# Mutating a nanobody against a HIT family protein

The target is a protein of the HIT (histidine triad) family from Actinomycetota.

Target sequence: MADVPVPAGCYSCSISARLGALPVRDATWVEGGWYLAHNFEGGLPGWFVLVPQRHVLALDELTEAEGEAMGRLLVRVTAALRAVVGCTKTYTLLLAEKPGFAHLHVHVVPRMPDLPPDRVGPRIFGYADDEPVAERERDRISGLVRDHLASH

Starting binder, a 124-residue nanobody: QVQLQESGGGLVQAGGSLRLSCTVSGRISDTDTMGWFRQAAGKGREFVAAMKWSGRIIYHTDSVKGRFTISKDSAKNTMYLQMNSLKPEDTAVYYCAHYPGSSLDGLGDGDVNWGQGTQVTVSS

Structure prediction before any mutation:
Amino acid sequence: MADVPVPAGCYSCSISARLGALPVRDATWVEGGWYLAHNFEGGLPGWFVLVPQRHVLALDELTEAEGEAMGRLLVRVTAALRAVVGCTKTYTLLLAEKPGFAHLHVHVVPRMPDLPPDRVGPRIFGYADDEPVAERERDRISGLVRDHLASH
Amino acid sequence: QVQLQESGGGLVQAGGSLRLSCTVSGRISDTDTMGWFRQAAGKGREFVAAMKWSGRIIYHTDSVKGRFTISKDSAKNTMYLQMNSLKPEDTAVYYCAHYPGSSLDGLGDGDVNWGQGTQVTVSS
């Protein structure tokens, strides 16, 4: 596949270009053309995004191999989240339509057992109003998730 | 619907300082997010810093931490990026952005609004 220039205004492409130099919170796992990173926004620990390295804007633009890798990774990442943060379920959301963030990314969100009613379901994005999870804590969780993925 | 205008760019020697301004016309909610992006020639757009309009700083990229400070003046409806200890690699067009709603990515009430950008050039 020929190299594709990094599109203007794409946050995820700027991350993909630097994966080998990033802290574990921003490059938790790399596999099958995907990377896993902790969400830098908001106050819910264990909220990750799964991102294709290639500049892809919609699910139907994935190659078959990328789609197969995504499915395998989602199963493993959600199991790691359950083990690491103790969520009872995970939400999986794909929106990816805001300028600067239109590069495809799948939110993988820990549904903790005791969420307030106003933070359940789509309202979970209200955690963006909270103080972001500290970098040290994101690194700690991301390290545990990486270790789980490496052992399983 | 807000409109954004950047100012304060220019040519500066390495080690110098600049303050970028982003003046907002229109209404902003305290839960809205404002941010700065930059784009060097031939590179992708880099997310630099972000804050909630309430004043909470939510992000600085590692390469500018300790050197750049995002802030606002609510009375003037203006967001700032104070850039100190500038380096040639900070050379870029800087854009301000407004994300209506509570998240940079996800459920919101409208499209992201961008300014037209201001050039910052740092000479060695």

The site is built largely from target loops, with aromatic residues at Phe40 and Phe101, a stretch from Leu95 to Pro99, and an acidic run from Asp129 to Glu131. Nearby helices contribute Tyr11 and Phe125.

All structures and binding changes here come from computational prediction, and none is measured. Numbering is sequential along each chain, with no antibody scheme. Mutations are always in the binder, and each round is compared with the reference, the best design so far.

## Round 1: Tyr99→Phe

Problem: What does Tyr99→Phe do in CDR3?

Solution: Predicted binding is reduced. Tyr99 rests against target Phe101, whereas the variant cannot be placed reliably on the target. Phenylalanine keeps the ring, so the missing hydroxyl probably matters. The starting design remains the reference.

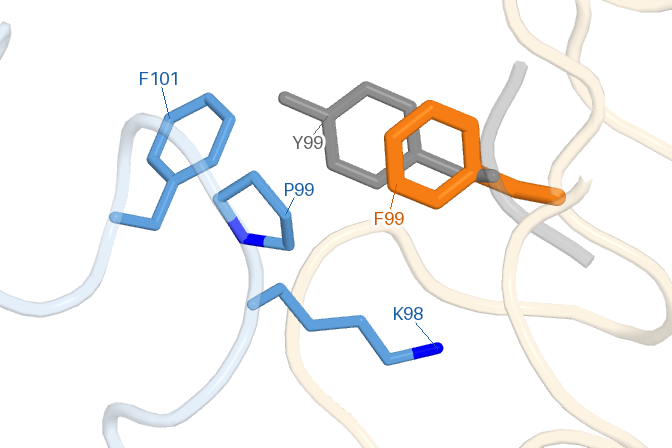
Tyr99→Phe near target Lys98, Pro99 and Phe101, with the old side chain gray, the new one orange and target residues blue. Only one of the repeated predictions is pictured each time, with dashes for its possible hydrogen bonds; some don't hold up in repeat predictions, and the text doesn't count them.

## Round 2: Asp105→Phe, Gly108→Arg, Val112→Thr

Problem: How do Asp105→Phe, Gly108→Arg and Val112→Thr act together in CDR3?

Solution: Predicted binding is improved, and this design becomes the reference. Asp105 contacts target Phe101 and hydrogen-bonds to target His105 and His107. Phe105 touches the same residues, reaches target Asn39, Phe40 and Glu41 too, and bonds to His107 through its backbone. A ring plausibly suits these aromatic surroundings.

Gly108 only grazes target Lys98, while Arg108 lies against target Glu97 and Pro99, with a backbone hydrogen bond to Glu97. Thr112 keeps valine's contact with target Pro99 but loses Lys98. No mutation can be credited alone.

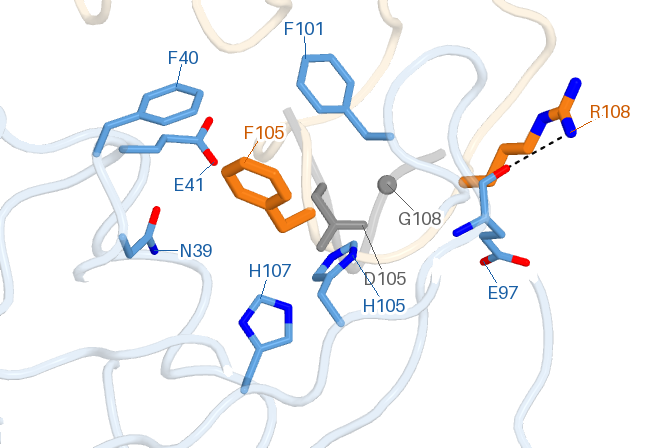
Asp105→Phe and Gly108→Arg with target Phe40, Glu41, Glu97, Phe101, His105 and His107.

## Round 3: Arg56→Lys

Problem: What follows from Arg56→Lys, which preserves the charge, in CDR2?

Solution: The variant is expected to be a weaker binder and is set aside. Arg56 lies along target Asp130, Glu131 and Pro132, forms a salt bridge with Glu131, and hydrogen-bonds to the backbone of target Asp129. Lysine retains only that hydrogen bond, suggesting that positive charge is not enough here.

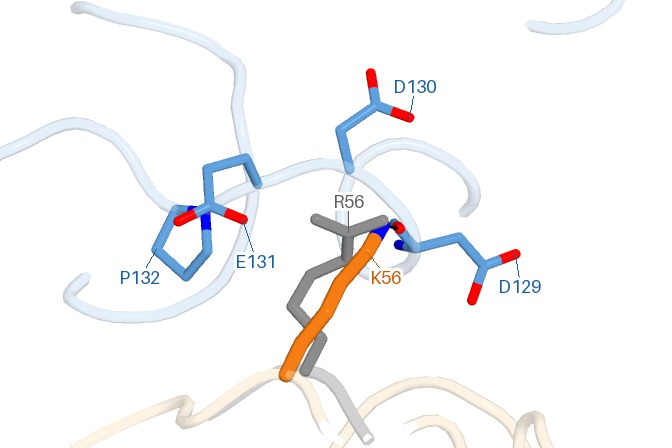
Arg56→Lys beside target Asp129, Asp130, Glu131 and Pro132.

## Round 4: Thr31→Asn, Tyr99→Met, Ser103→Tyr, Arg108→Lys

Problem: What happens when Thr31→Asn in CDR1 joins Tyr99→Met, Ser103→Tyr and Arg108→Lys in CDR3?

Solution: Predicted binding is greatly reduced, and the reference stays. There, Thr31 touches target Asp129, Tyr99 hydrogen-bonds to the backbone of target Pro99, Ser103 bonds to target Glu41, and Arg108 meets target Glu97. Methionine cannot make tyrosine's bond, and a ring may crowd position 103, but without a dependable pose the cause is unresolved.

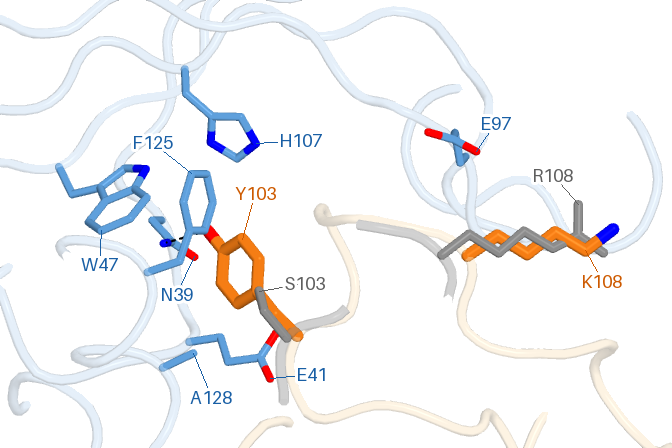
Ser103→Tyr and Arg108→Lys with target Asn39, Glu41, Glu97 and Phe125.

## Round 5: Leu104→His

Problem: How does Leu104→His in CDR3 affect the complex?

Solution: It is predicted to destabilize the complex severely and is dropped. Leu104 nestles against target Phe40 and Phe101, with its backbone bonded to target Glu41. The variant has no clear binding position, perhaps because polar histidine fits poorly between these nonpolar rings.

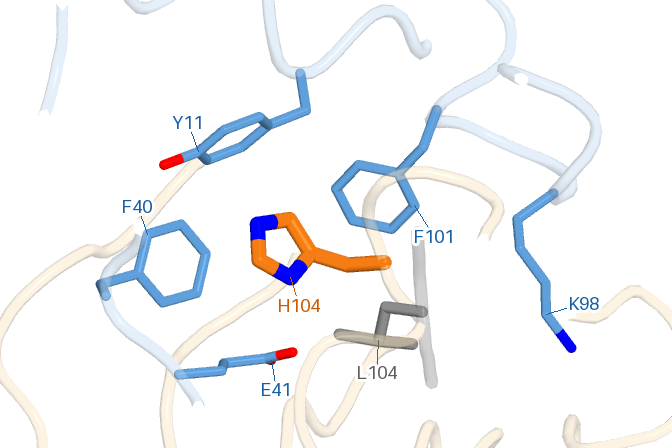
Leu104→His among target Tyr11, Phe40, Glu41 and Phe101.

## Round 6: Ser102→Asp

Problem: What is the effect of Ser102→Asp in CDR3?

Solution: A much weaker binder is expected, so the reference stands. Ser102 only brushes target Glu41, Phe125, Ala128 and Asp129. The variant's placement is uncertain, but a negative charge near two acidic target residues would probably be repelled. Even a lightly contacting position can be restrictive.

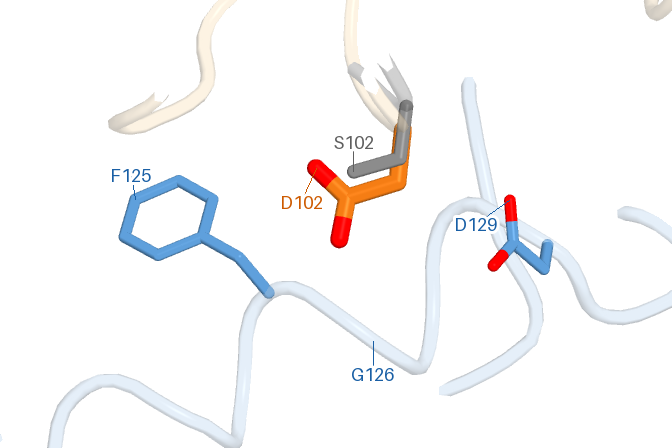
Ser102→Asp near target Phe125, Gly126 and Asp129.

## Round 7: Tyr99→Arg, Ser102→Tyr, Leu107→Tyr

Problem: How does CDR3 respond to Tyr99→Arg, Ser102→Tyr and Leu107→Tyr?

Solution: Predicted binding is sharply reduced, and none is kept. The mutations replace the ring beside target Pro99 and Phe101, enlarge a small residue near target Asp129, and alter the contact with target Leu95. No trustworthy complex emerges to separate their effects.

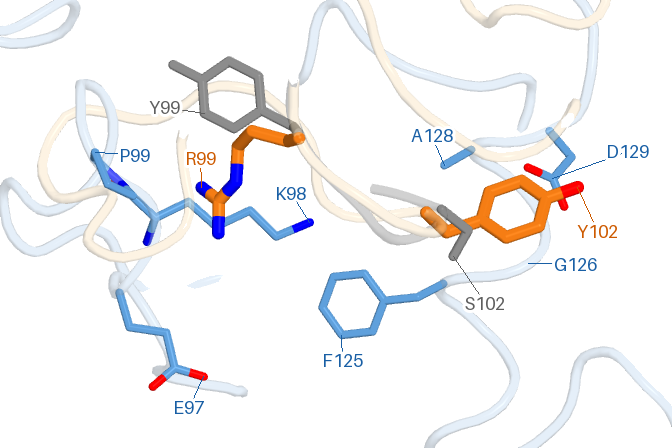
Ser102→Tyr and Tyr99→Arg, overlaid on the reference pose, with target Lys98, Pro99, Phe125 and Asp129.

## Round 8: Tyr59→Glu

Problem: What does Tyr59→Glu do in CDR2?

Solution: The mutation is predicted to destabilize the complex strongly and is discarded. Tyr59 sits against target Tyr11 and Phe40, while the variant cannot be positioned with confidence. A charged carboxylate is probably a poor substitute for a ring in this aromatic cluster.

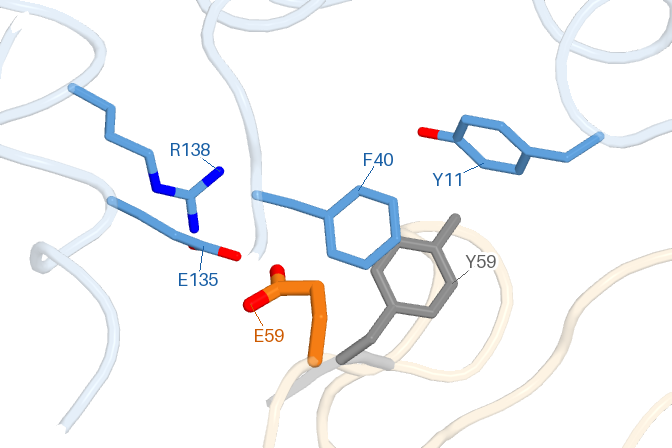
Tyr59→Glu, overlaid on the reference pose, with target Tyr11, Phe40, Glu135 and Arg138.

## Round 9: Tyr99→Phe

Problem: How does Tyr99→Phe fare in the design from round 2?

Solution: Predicted binding is greatly reduced, and tyrosine stays. In this reference it contacts target Lys98, Pro99 and Phe101 and hydrogen-bonds to the Pro99 backbone. Phenylalanine again gives no reliable pose, supporting the inference that the hydroxyl helps anchor CDR3.

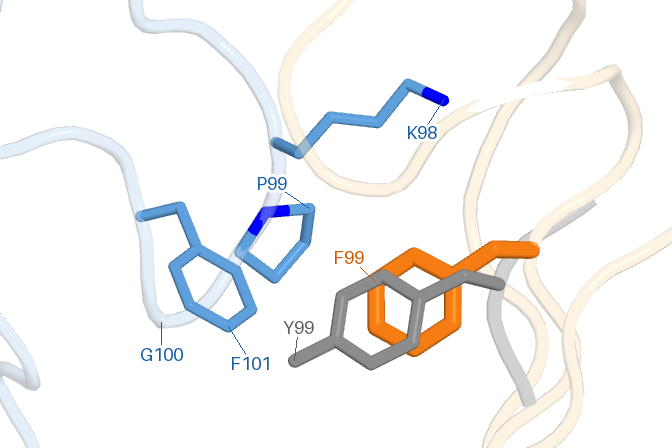
Tyr99→Phe beside target Lys98, Pro99, Gly100 and Phe101.

## Round 10: Thr31→Trp, Tyr59→Trp, Tyr99→Met, Gly106→Tyr

Problem: What comes of combining Thr31→Trp, Tyr59→Trp, Tyr99→Met and Gly106→Tyr across the three CDRs?

Solution: This design is expected to bind far more weakly and is left behind. Larger side chains replace Thr31 by target Asp129, Tyr59 by target Tyr11 and Phe40, and Gly106, which skims target Leu95, Lys98 and Phe125. Crowding or the loss of Tyr99 could be responsible, but the modelled complex is too uncertain to tell.

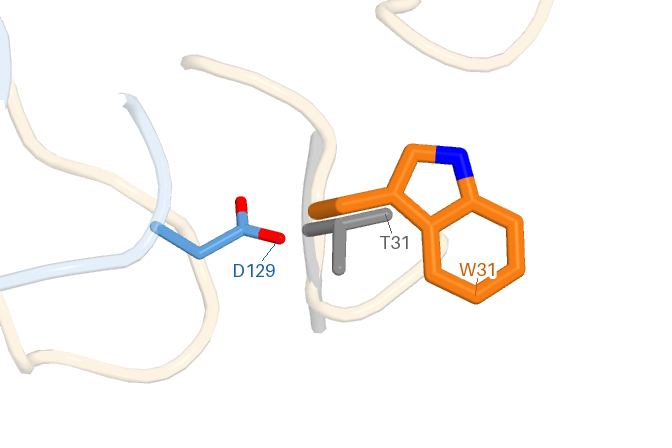
Thr31→Trp, overlaid on the reference pose, beside target Asp129.

## Round 11: Arg56→Lys, Ile58→Leu, Gly101→Ser, Arg108→Gly

Problem: What do Arg56→Lys and Ile58→Leu in CDR2 do alongside Gly101→Ser and Arg108→Gly in CDR3?

Solution: Predicted binding is much reduced, so the reference holds. In it, Ile58 touches target Pro132, Gly101 grazes target Lys98, and Arg108 lies on target Glu97 and Pro99. Lys56 is already unfavorable alone and may contribute, but the variant lacks a credible pose to clarify the others' roles.

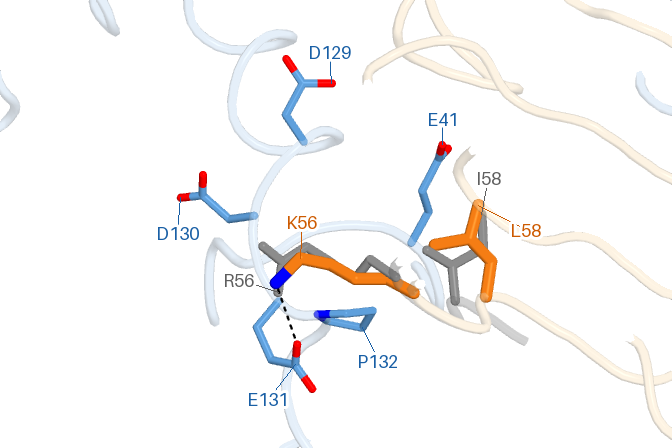
Arg56→Lys and Ile58→Leu with target Glu41 and Asp129 through Pro132.

## Round 12: Tyr59→Thr, Pro100→Asp, Phe105→Leu

Problem: What results from Tyr59→Thr in CDR2 with Pro100→Asp and Phe105→Leu in CDR3?

Solution: The set is predicted to destabilize the complex markedly and is not carried forward. Tyr59 and Phe105 both contact target Phe40, and both lose their rings. Pro100 hardly touches target Lys98 but may stiffen CDR3. With no settled pose, any of these losses could matter.

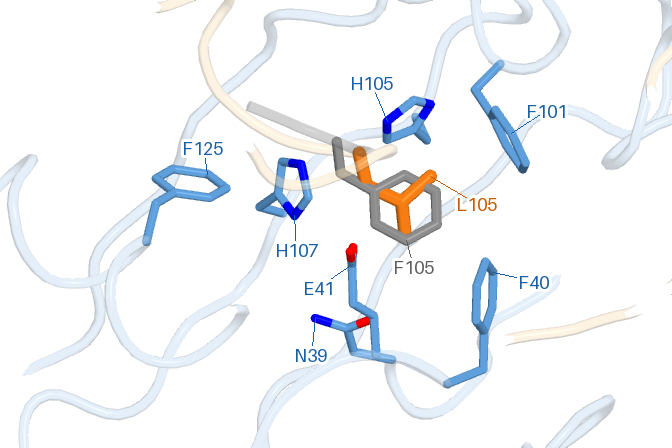
Phe105→Leu among target Phe40, Glu41, Phe101, His105 and His107.

## Round 13: Leu107→Tyr

Problem: What does Leu107→Tyr in CDR3 do by itself?

Solution: Predicted binding is essentially unchanged, and the reference stays. Leucine leans on target Leu95, whereas tyrosine only brushes target Leu95, Glu97 and Lys98. Elsewhere, binder Lys52 gains a salt bridge with target Glu41, while binder Phe37 loses target Phe101. The Leu95 contact seems dispensable, and round 7's drop more likely involves its other mutations.

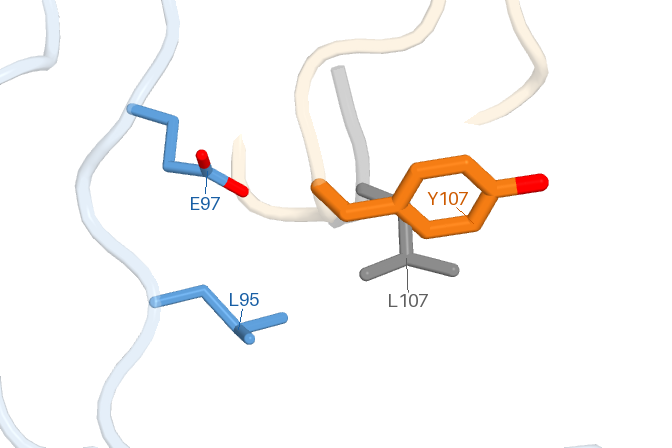
Leu107→Tyr near target Leu95 and Glu97.

## Round 14: Arg56→Ile

Problem: How does Arg56→Ile in CDR2 change binding?

Solution: The variant is expected to be a much stronger binder and becomes the reference. Isoleucine gives up arginine's salt bridge to target Glu131 and hydrogen bond to target Asp129, yet still lies against target Asp130, Glu131 and Pro132. Lysine loses that packing in round 3, so fit appears to matter more than charge. A compact nonpolar side chain may provide it at less cost than flexible arginine, though the contacts alone do not explain so large a gain.

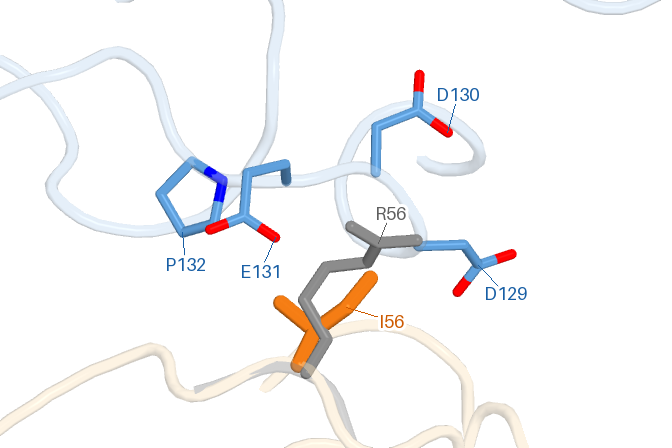
Arg56→Ile beside target Asp129, Asp130, Glu131 and Pro132.

## Round 15: Ile57→Val, Ser102→Gly, Leu107→Gln, Arg108→Lys

Problem: What happens with Ile57→Val in CDR2 plus Ser102→Gly, Leu107→Gln and Arg108→Lys in CDR3?

Solution: These mutations are predicted to stabilize the complex, and all enter the reference. Position 57 stays in faint contact with target Pro132. Gly102 gives up the hydrogen bond that serine makes to target Asp129 in the round 14 design. Gln107 trades contact with target Leu95 for a backbone bond to target Lys98, and Lys108 stays against target Glu97 while adding a backbone bond to it.

Binder Ser103 also gains target Phe125, and binder Phe105 gains target Tyr11, although binder Leu104 loses target Phe40. CDR3 seems to settle differently, but no mutation is isolated as the cause.

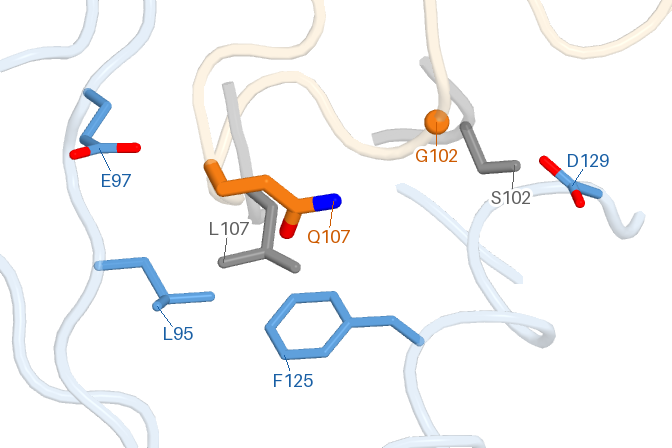
Leu107→Gln and Ser102→Gly with target Leu95, Glu97, Phe125 and Asp129.

## Round 16: Asp109→Glu

Problem: What is the effect of lengthening a CDR3 side chain through Asp109→Glu?

Solution: Predicted binding is about the same, and aspartate is retained. Its salt bridge with target Lys98 disappears, and glutamate finds no lasting partner. Binder Gly102 gains a backbone bond to Lys98, while binder Gly106 and Gln107 lose theirs to the same target loop. The salt bridge appears nonessential.

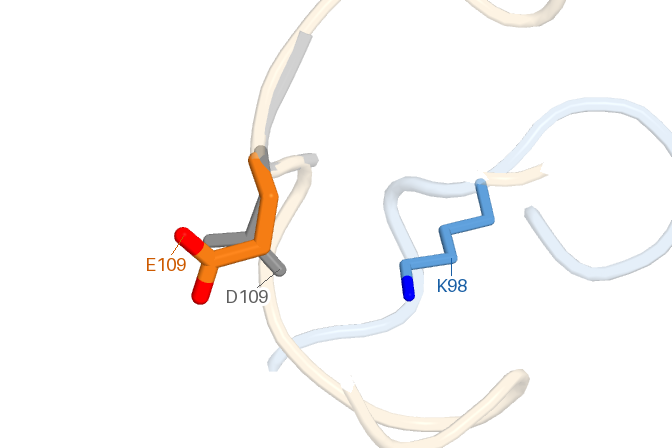
Asp109→Glu near target Lys98.

## Round 17: Gln107→Trp

Problem: How does Gln107→Trp in CDR3 fare?

Solution: Predicted binding is greatly reduced, and glutamine stays. Its backbone bonds to target Lys98, whereas the variant has no convincing pose. Tyrosine is tolerated here in an earlier design, so tryptophan's still larger ring system, or the altered loop around it, may be the obstacle.

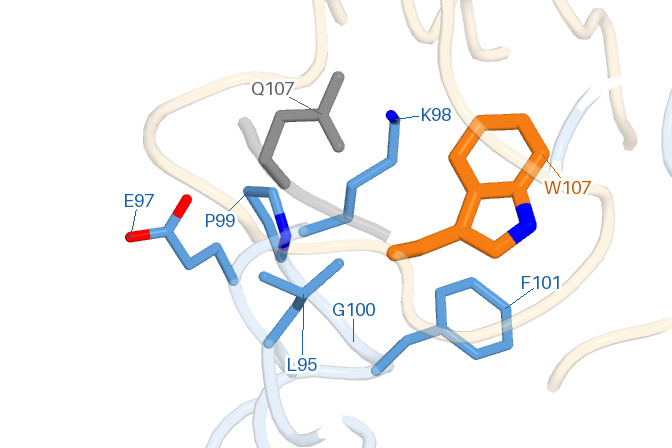
Gln107→Trp, overlaid on the reference pose, with target Leu95, Glu97, Lys98 and Pro99.

## What this target wants from a binder

The best design is that of round 15, carrying the mutations of rounds 2, 14 and 15. Its interface is modelled with confidence, and it is expected to bind far more strongly than the start.

Final sequence: QVQLQESGGGLVQAGGSLRLSCTVSGRISDTDTMGWFRQAAGKGREFVAAMKWSGIVIYHTDSVKGRFTISKDSAKNTMYLQMNSLKPEDTAVYYCAHYPGGSLFGQKDGDTNWGQGTQVTVSS

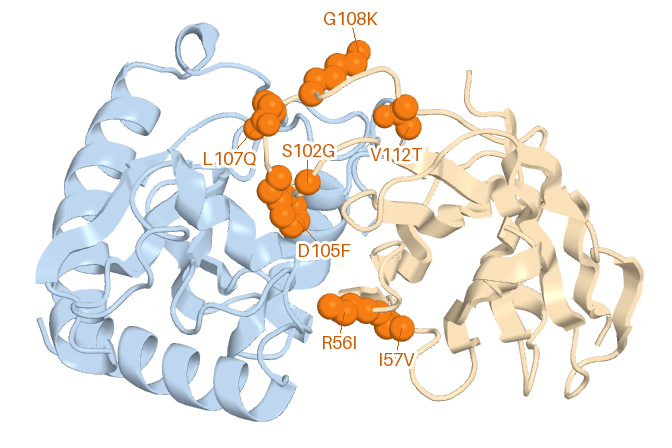
The final complex, with the target pale blue, the binder pale orange and side chains that differ from the start as orange spheres.

The predictions favor an aromatic and nonpolar core. Binder Phe37, Phe47, Tyr59, Leu104 and Phe105 together cover target Tyr11, Phe40 and Phe101, with Phe105 also reaching the target's His105 and His107. Binder position 99 favors tyrosine, apparently for both its ring and its hydroxyl, and position 56 favors isoleucine despite its acidic neighbors.

Polar contacts surround this core. Binder Ser103 bonds to target Glu41, binder Lys52 pairs with target Asp129, and the backbone of binder residues 106 to 108 bonds to target Glu97 and Lys98. The best designs keep binder position 102 small and uncharged, while position 109 accepts either acidic residue.

In the binder, the predictions argue against acidic side chains at 59 and 102, histidine at 104, lysine at 56, tryptophan at 107 and removing the hydroxyl of Tyr99.